# Mutating a nanobody against a bacterial YchJ-like protein

Target, a bacterial YchJ-like middle NTF2-like domain-containing protein: MAGCYCGSGVAYESCCGPIHEGAAKADTAEKLMRARYSAFGARKAEFLHQSLHPDHRHDHDIEATRRWAENAEWLGLQIVDVQGGGEADEEGSVEFIATYKEGGMVRPHHEISRFLKQDGDWYFVDGQLVVPKTEKRHQPKVGRNDPCPCGSGKKYKKCCGV

Starting nanobody: QVQLQESGGGLVQAGGSLRLSCAASGRTDSILMIGWFRQAPGKEREFVATVSVVLRSYVYADFVKGRFTLSRDNAKNMVYLQMNSLKPEDTAVYYCGAALELTSDLSPGQYDYWGQGTQVTVSS

The site spans a helical patch around target Trp68 and a neighbouring sheet. The binder's CDR2 pairs backbone to backbone with target Gly127 and Leu129, while CDR1 reaches target Arg67 and CDR3 reaches target Arg107.

All structures and outcomes here are computed, not measured. Each step is compared with the reference, the best design so far. Numbering is sequential along each chain. Mutated residues are the binder's, and their contact partners are the target's.

## Step 1: glycine 109 to serine

Gly109, in CDR3, has no steady contact with the target. Swapped into the reference, serine leaves predicted binding about the same. It only grazes Asn145, probably too lightly to matter, and is not kept.

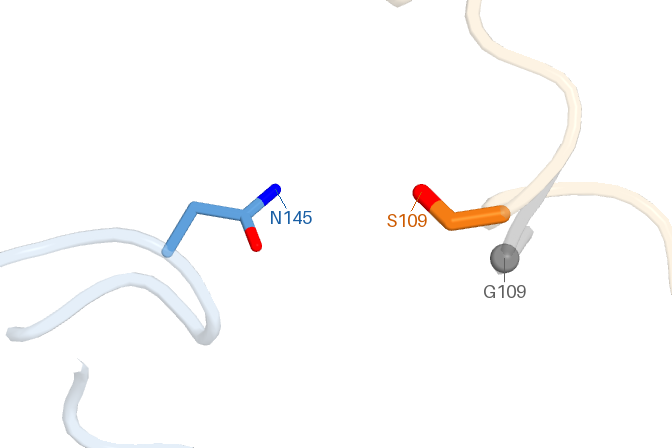
Glycine 109 to serine near Asn145, with the old side chain gray, the new one orange and the target's residues blue. Dashes in these pictures mark polar contacts in a single prediction; a bond that most other predictions lack is treated as absent in the text.

## Step 2: valine 54 to glutamine, leucine 106 to lysine

Val54, in CDR2, rests against Ala64, Thr65 and Trp68, and Leu106, in CDR3, against Val131. According to the prediction, this variant binds far worse than the reference.

Gln54 hydrogen-bonds to Thr65 but leaves Trp68, Lys106 still meets Val131, and the binder shifts. Putting polar groups on nonpolar surfaces is the likely cost, though neither mutation is tested alone.

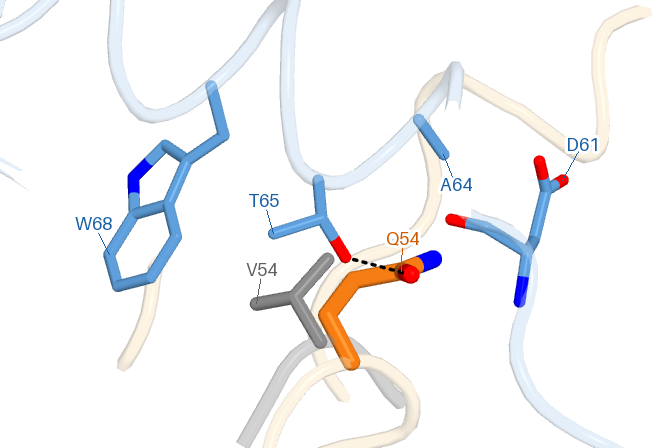
Valine 54 to glutamine beside target Ala64, Thr65 and Trp68.

## Step 3: leucine 102 to serine

Leu102, in CDR3, lies against Trp68, and its backbone hydrogen-bonds to Arg107. Computed against the reference, the outcome is negative for binding.

Ser102 still touches Trp68, and its backbone bonds to Tyr100 instead. The smaller side chain probably covers less of the tryptophan ring.

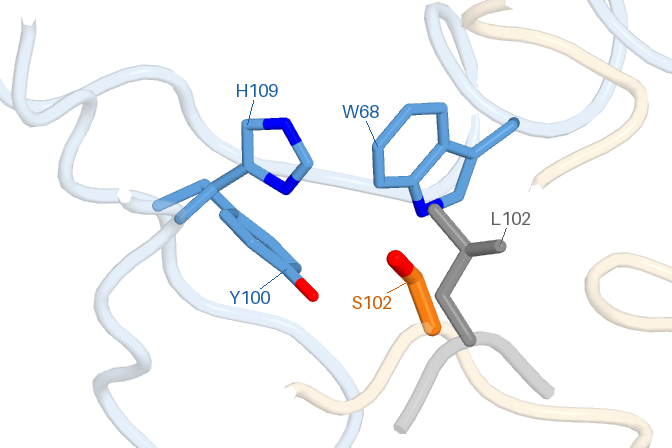
Leucine 102 to serine beside target Trp68, Tyr100 and His109.

## Step 4: serine 57 to alanine, leucine 102 to asparagine

Ser57, in CDR2, hydrogen-bonds to Glu111, and Leu102 contacts Trp68 and Arg107. For this variant, predicted affinity rises, and it becomes the reference.

Ala57 sits against Glu111, Asn102 keeps Trp68 while its backbone bonds to Tyr100, and binder Arg56 gains contact with Leu52. Serine made the same Tyr100 bond, so that bond alone seems insufficient. Either mutation could supply the gain.

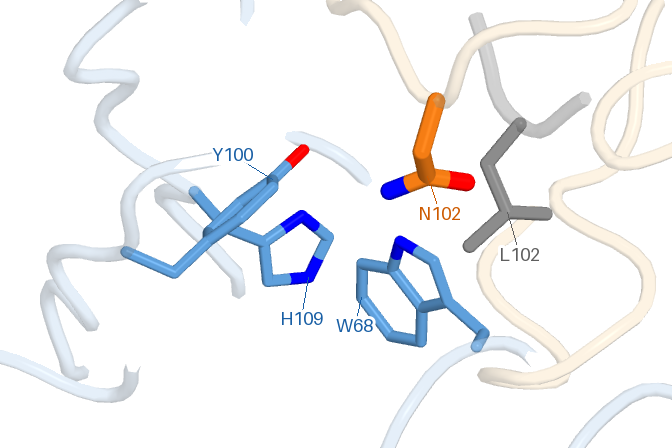
Leucine 102 to asparagine beside target Trp68, Tyr100 and His109.

## Step 5: tyrosine 58 to lysine, serine 104 to arginine

Tyr58, in CDR2, leans on Asp126 while its backbone pairs with Gly127 and Leu129. Ser104, in CDR3, touches Leu129. On this prediction, the mutations would weaken binding.

Lys58 keeps the pairing but loses Asp126, despite their opposite charges, and Arg104 reaches Pro108 and Pro132. Binder Arg56 loses its bonds to His56 and Val125, suggesting a loosened CDR2.

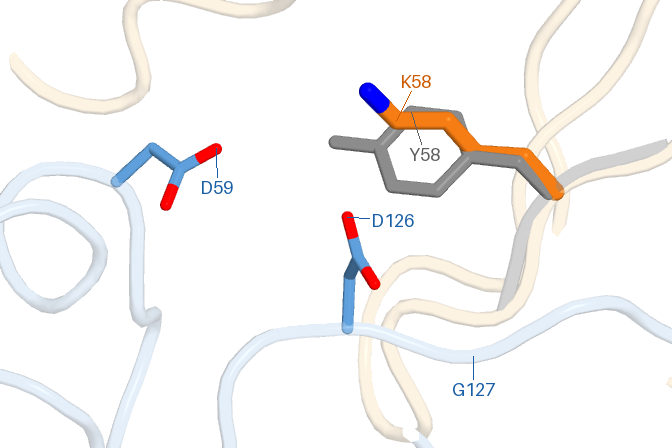
Tyrosine 58 to lysine near target Asp59, Asp126 and Gly127.

## Step 6: arginine 56 to tryptophan, tyrosine 58 to asparagine, tyrosine 111 to phenylalanine

Arg56, in CDR2, forms a salt bridge with Asp59, touches Leu52 and Phe124, and hydrogen-bonds to His56, Val125 and Gly127. Tyr58 covers Asp126, and Tyr111, in CDR3, brushes Arg144. Swapped into the reference, these mutations severely impair predicted binding.

The complex cannot be modelled with confidence, so the new contacts are unknown. Losing both well-connected CDR2 side chains is a plausible cause.

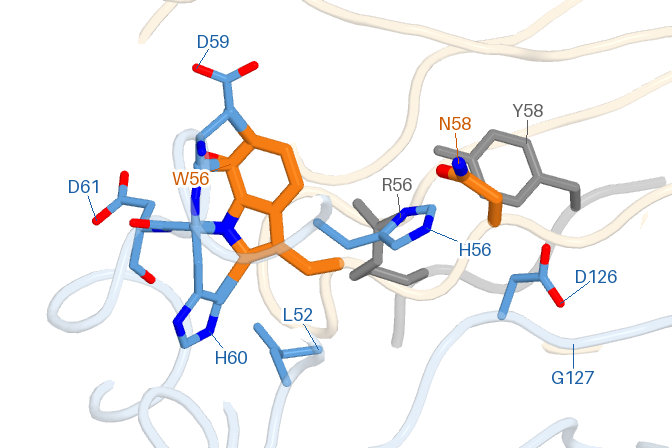
Arginine 56 to tryptophan and tyrosine 58 to asparagine near target His56, Asp59 and Asp126.

## Step 7: aspartate 29 to serine, serine 30 to tyrosine, glutamine 110 to arginine

In CDR1, Asp29 has a backbone hydrogen bond with Arg67, and Ser30 has no lasting partner. Gln110, in CDR3, touches Arg144. According to the prediction, the variant binds better, and all three mutations carry forward.

The binder repositions, with Ser29 hydrogen-bonding to Arg67 and Tyr30 lying against it. Aromatic rings suit arginine's flat, charged end, which may outweigh placing Arg110 near the similarly positive Arg107. The individual contributions remain unresolved.

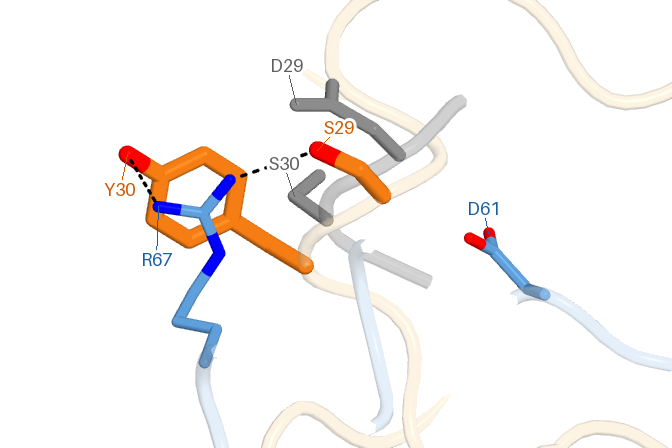
Aspartate 29 to serine and serine 30 to tyrosine near target Asp61 and Arg67.

## Step 8: tyrosine 58 to leucine

Tyr58 still rests on Asp126 beside the paired strand. Computed against the reference, the outcome is strongly negative for binding.

Leu58 preserves the backbone pairing but loses Asp126, and binder Ser29 loses its bond to Arg67. This isolated mutation suggests that tyrosine's broad ring provides a fit that a branched hydrophobic chain cannot.

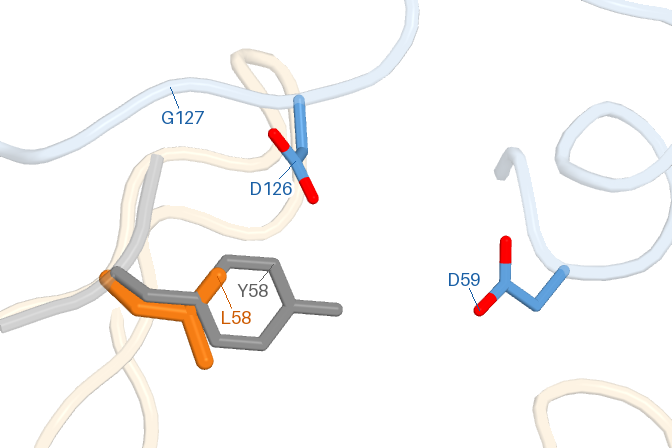
Tyrosine 58 to leucine near target Asp59, Asp126 and Gly127.

## Step 9: tyrosine 111 to valine

Tyr111 has no persistent target contact in this reference. With valine, predicted affinity falls.

Val111 also lacks a partner, so direct contacts do not explain the loss. The binder shifts, hinting that the ring may support CDR3's shape.

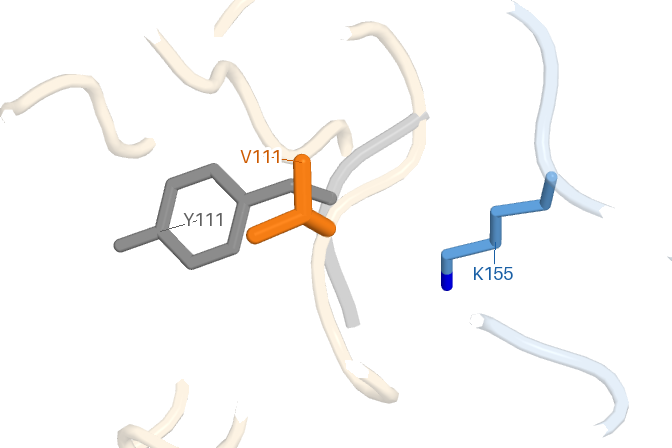
Tyrosine 111 to valine, shown with target Lys155.

## Step 10: arginine 56 to serine, asparagine 102 to leucine

Arg56 bridges to Asp59 amid Leu52, His56, Phe124 and Asp126, while Asn102 contacts Trp68 and Tyr100. On this prediction, the pair would make binding weaker.

Ser56 retains only Phe124 and the backbone bond to Gly127, and Leu102 only Trp68. Serine lacks arginine's reach and charge, a likely cost, although the return to leucine may contribute.

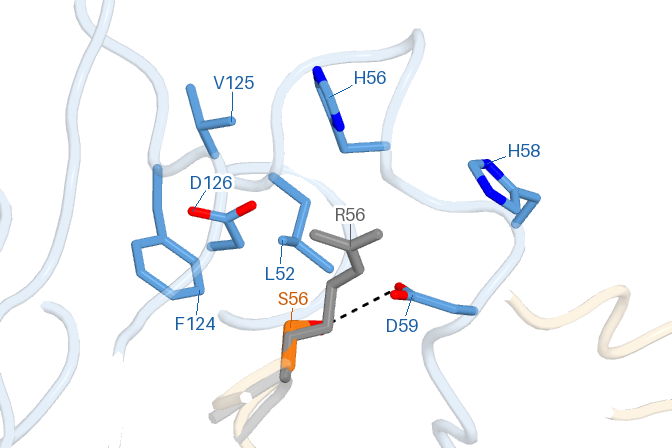
Arginine 56 to serine near target Leu52, His56, Asp59 and Phe124.

## Step 11: leucine 55 to phenylalanine

Leu55, in CDR2, sits among Phe40, Trp68 and His109. Swapped into the reference, phenylalanine boosts predicted binding and is kept.

Phe55 holds those partners and also reaches Trp74, apparently filling this aromatic pocket more completely. Binder Asn102 gains hydrogen bonds to Tyr100 and His109, although Ser29 loses its bond to Arg67 and Arg56 parts from His56.

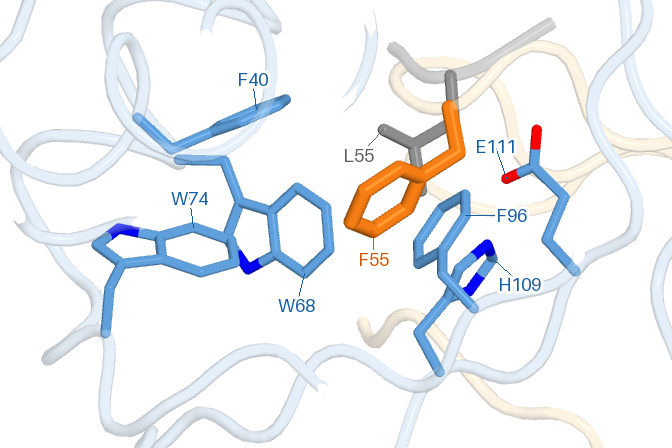
Leucine 55 to phenylalanine among target Phe40, Trp68, Trp74 and His109.

## Step 12: asparagine 102 to alanine

Asn102 now touches Trp68 and hydrogen-bonds to Tyr100 and His109. According to the prediction, the alanine variant binds worse.

Only the Trp68 contact survives. A methyl group cannot replace the amide's bonds, and with the earlier serine result this suggests that the position needs some reach.

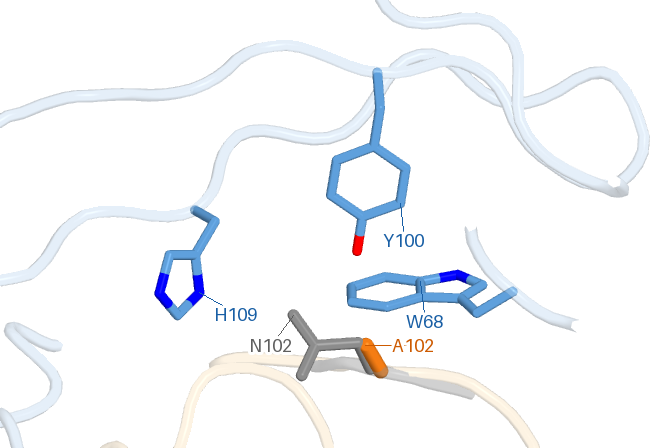
Asparagine 102 to alanine beside target Trp68, Tyr100 and His109.

## Step 13: serine 29 to phenylalanine

Ser29 lies against Glu63. Computed against the reference, the outcome is essentially flat for binding, and serine stays.

Phe29 adds Ala64 and Arg67 as partners. The contacts do not explain why this brings no benefit.

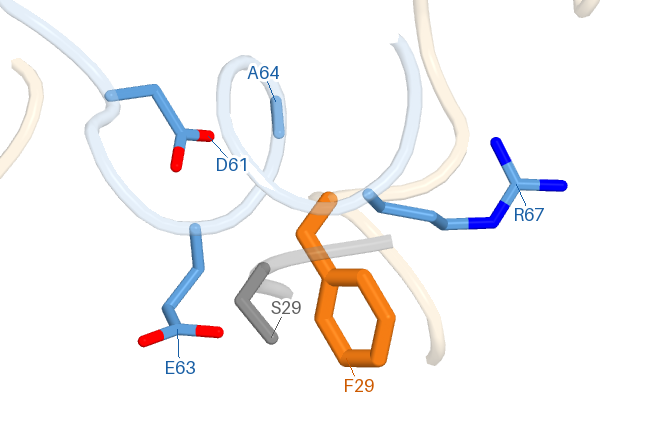
Serine 29 to phenylalanine beside target Glu63, Ala64 and Arg67.

## Step 14: valine 59 to leucine

Val59, in CDR2, touches Leu129. With leucine, predicted affinity stays roughly level, and the reference is unchanged.

Leu59 extends to Val131 as well, but valine may already cover the useful part of this nonpolar patch.

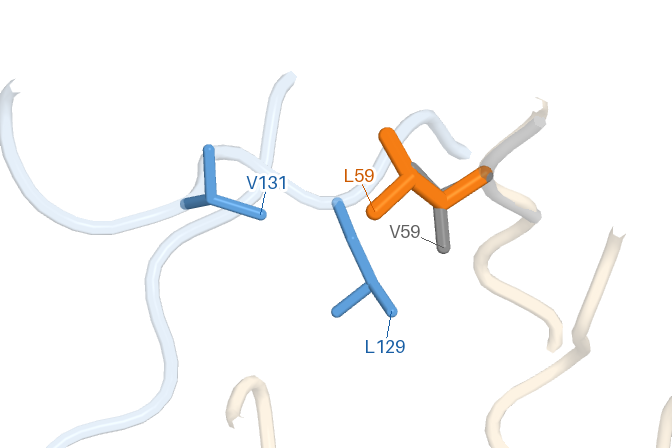
Valine 59 to leucine beside target Leu129 and Val131.

## Step 15: leucine 32 to alanine, asparagine 102 to alanine, arginine 110 to threonine

Leu32, in CDR1, shares Trp68 with Asn102, which also bonds to Tyr100 and His109. Arg110 lies near Arg107. On this prediction, the mutations would weaken binding.

Neither alanine reaches Trp68, though the Ala102 backbone bonds to Arg107. The binder shifts and its Phe55 loses Phe40. Thr110 removes the like-charge pairing, but any relief seems outweighed by lost packing.

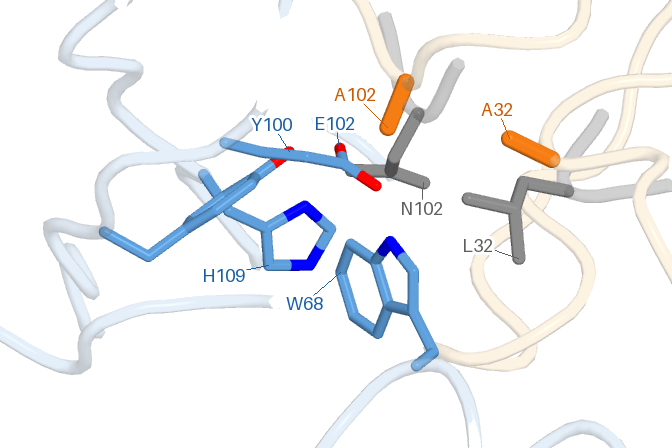
Asparagine 102 to alanine and leucine 32 to alanine near target Trp68, Tyr100 and His109.

## Step 16: tyrosine 30 to glycine, leucine 32 to isoleucine, phenylalanine 55 to isoleucine

Tyr30 rests on and hydrogen-bonds to Arg67, Leu32 touches Trp68, and Phe55 occupies the aromatic pocket. Swapped into the reference, these mutations sharply impair predicted binding.

Gly30 and Ile32 have no steady partners, and Ile55 falls short of Trp74. Losses across both loops probably add up.

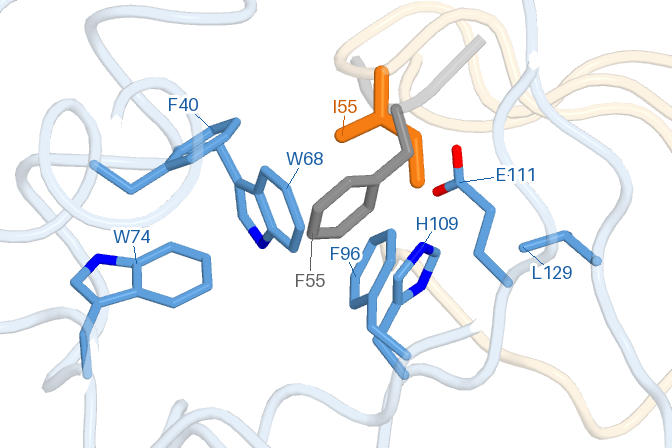
Phenylalanine 55 to isoleucine among target Phe40, Trp68, Trp74 and His109.

## The resulting design

The best design comes from step 11 and is predicted to bind far better than the start. It carries Ser29, Tyr30, Phe55, Ala57, Asn102 and Arg110.

Final sequence: QVQLQESGGGLVQAGGSLRLSCAASGRTSYILMIGWFRQAPGKEREFVATVSVVFRAYVYADFVKGRFTLSRDNAKNMVYLQMNSLKPEDTAVYYCGAALENTSDLSPGRYDYWGQGTQVTVSS

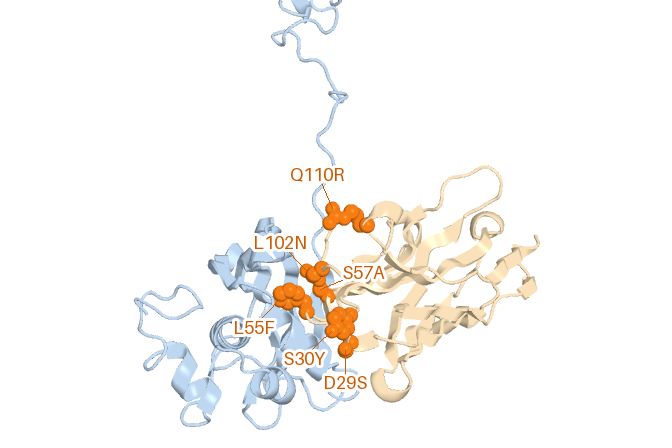
The final complex, with the target pale blue, the binder pale orange and side chains that differ from the start as orange spheres.

## What this target wants

The predictions favor a CDR2 paired with the target's strand and anchored by large side chains: phenylalanine at 55 in the aromatic pocket and tyrosine at 58 over Asp126. Combined mutations also point to arginine at 56 for Asp59 and a compact nonpolar residue at 54.

Around this core, they favor asparagine at 102 for Tyr100 and His109 and, less certainly, leucine at 32 on Trp68 and tyrosine at 30 on Arg67. Extra bulk at binder positions 29 and 59 brings no clear gain. The predictions argue against uncovering target Trp68, shrinking binder residue 102, or replacing binder Tyr58 or Tyr111 with an aliphatic side chain.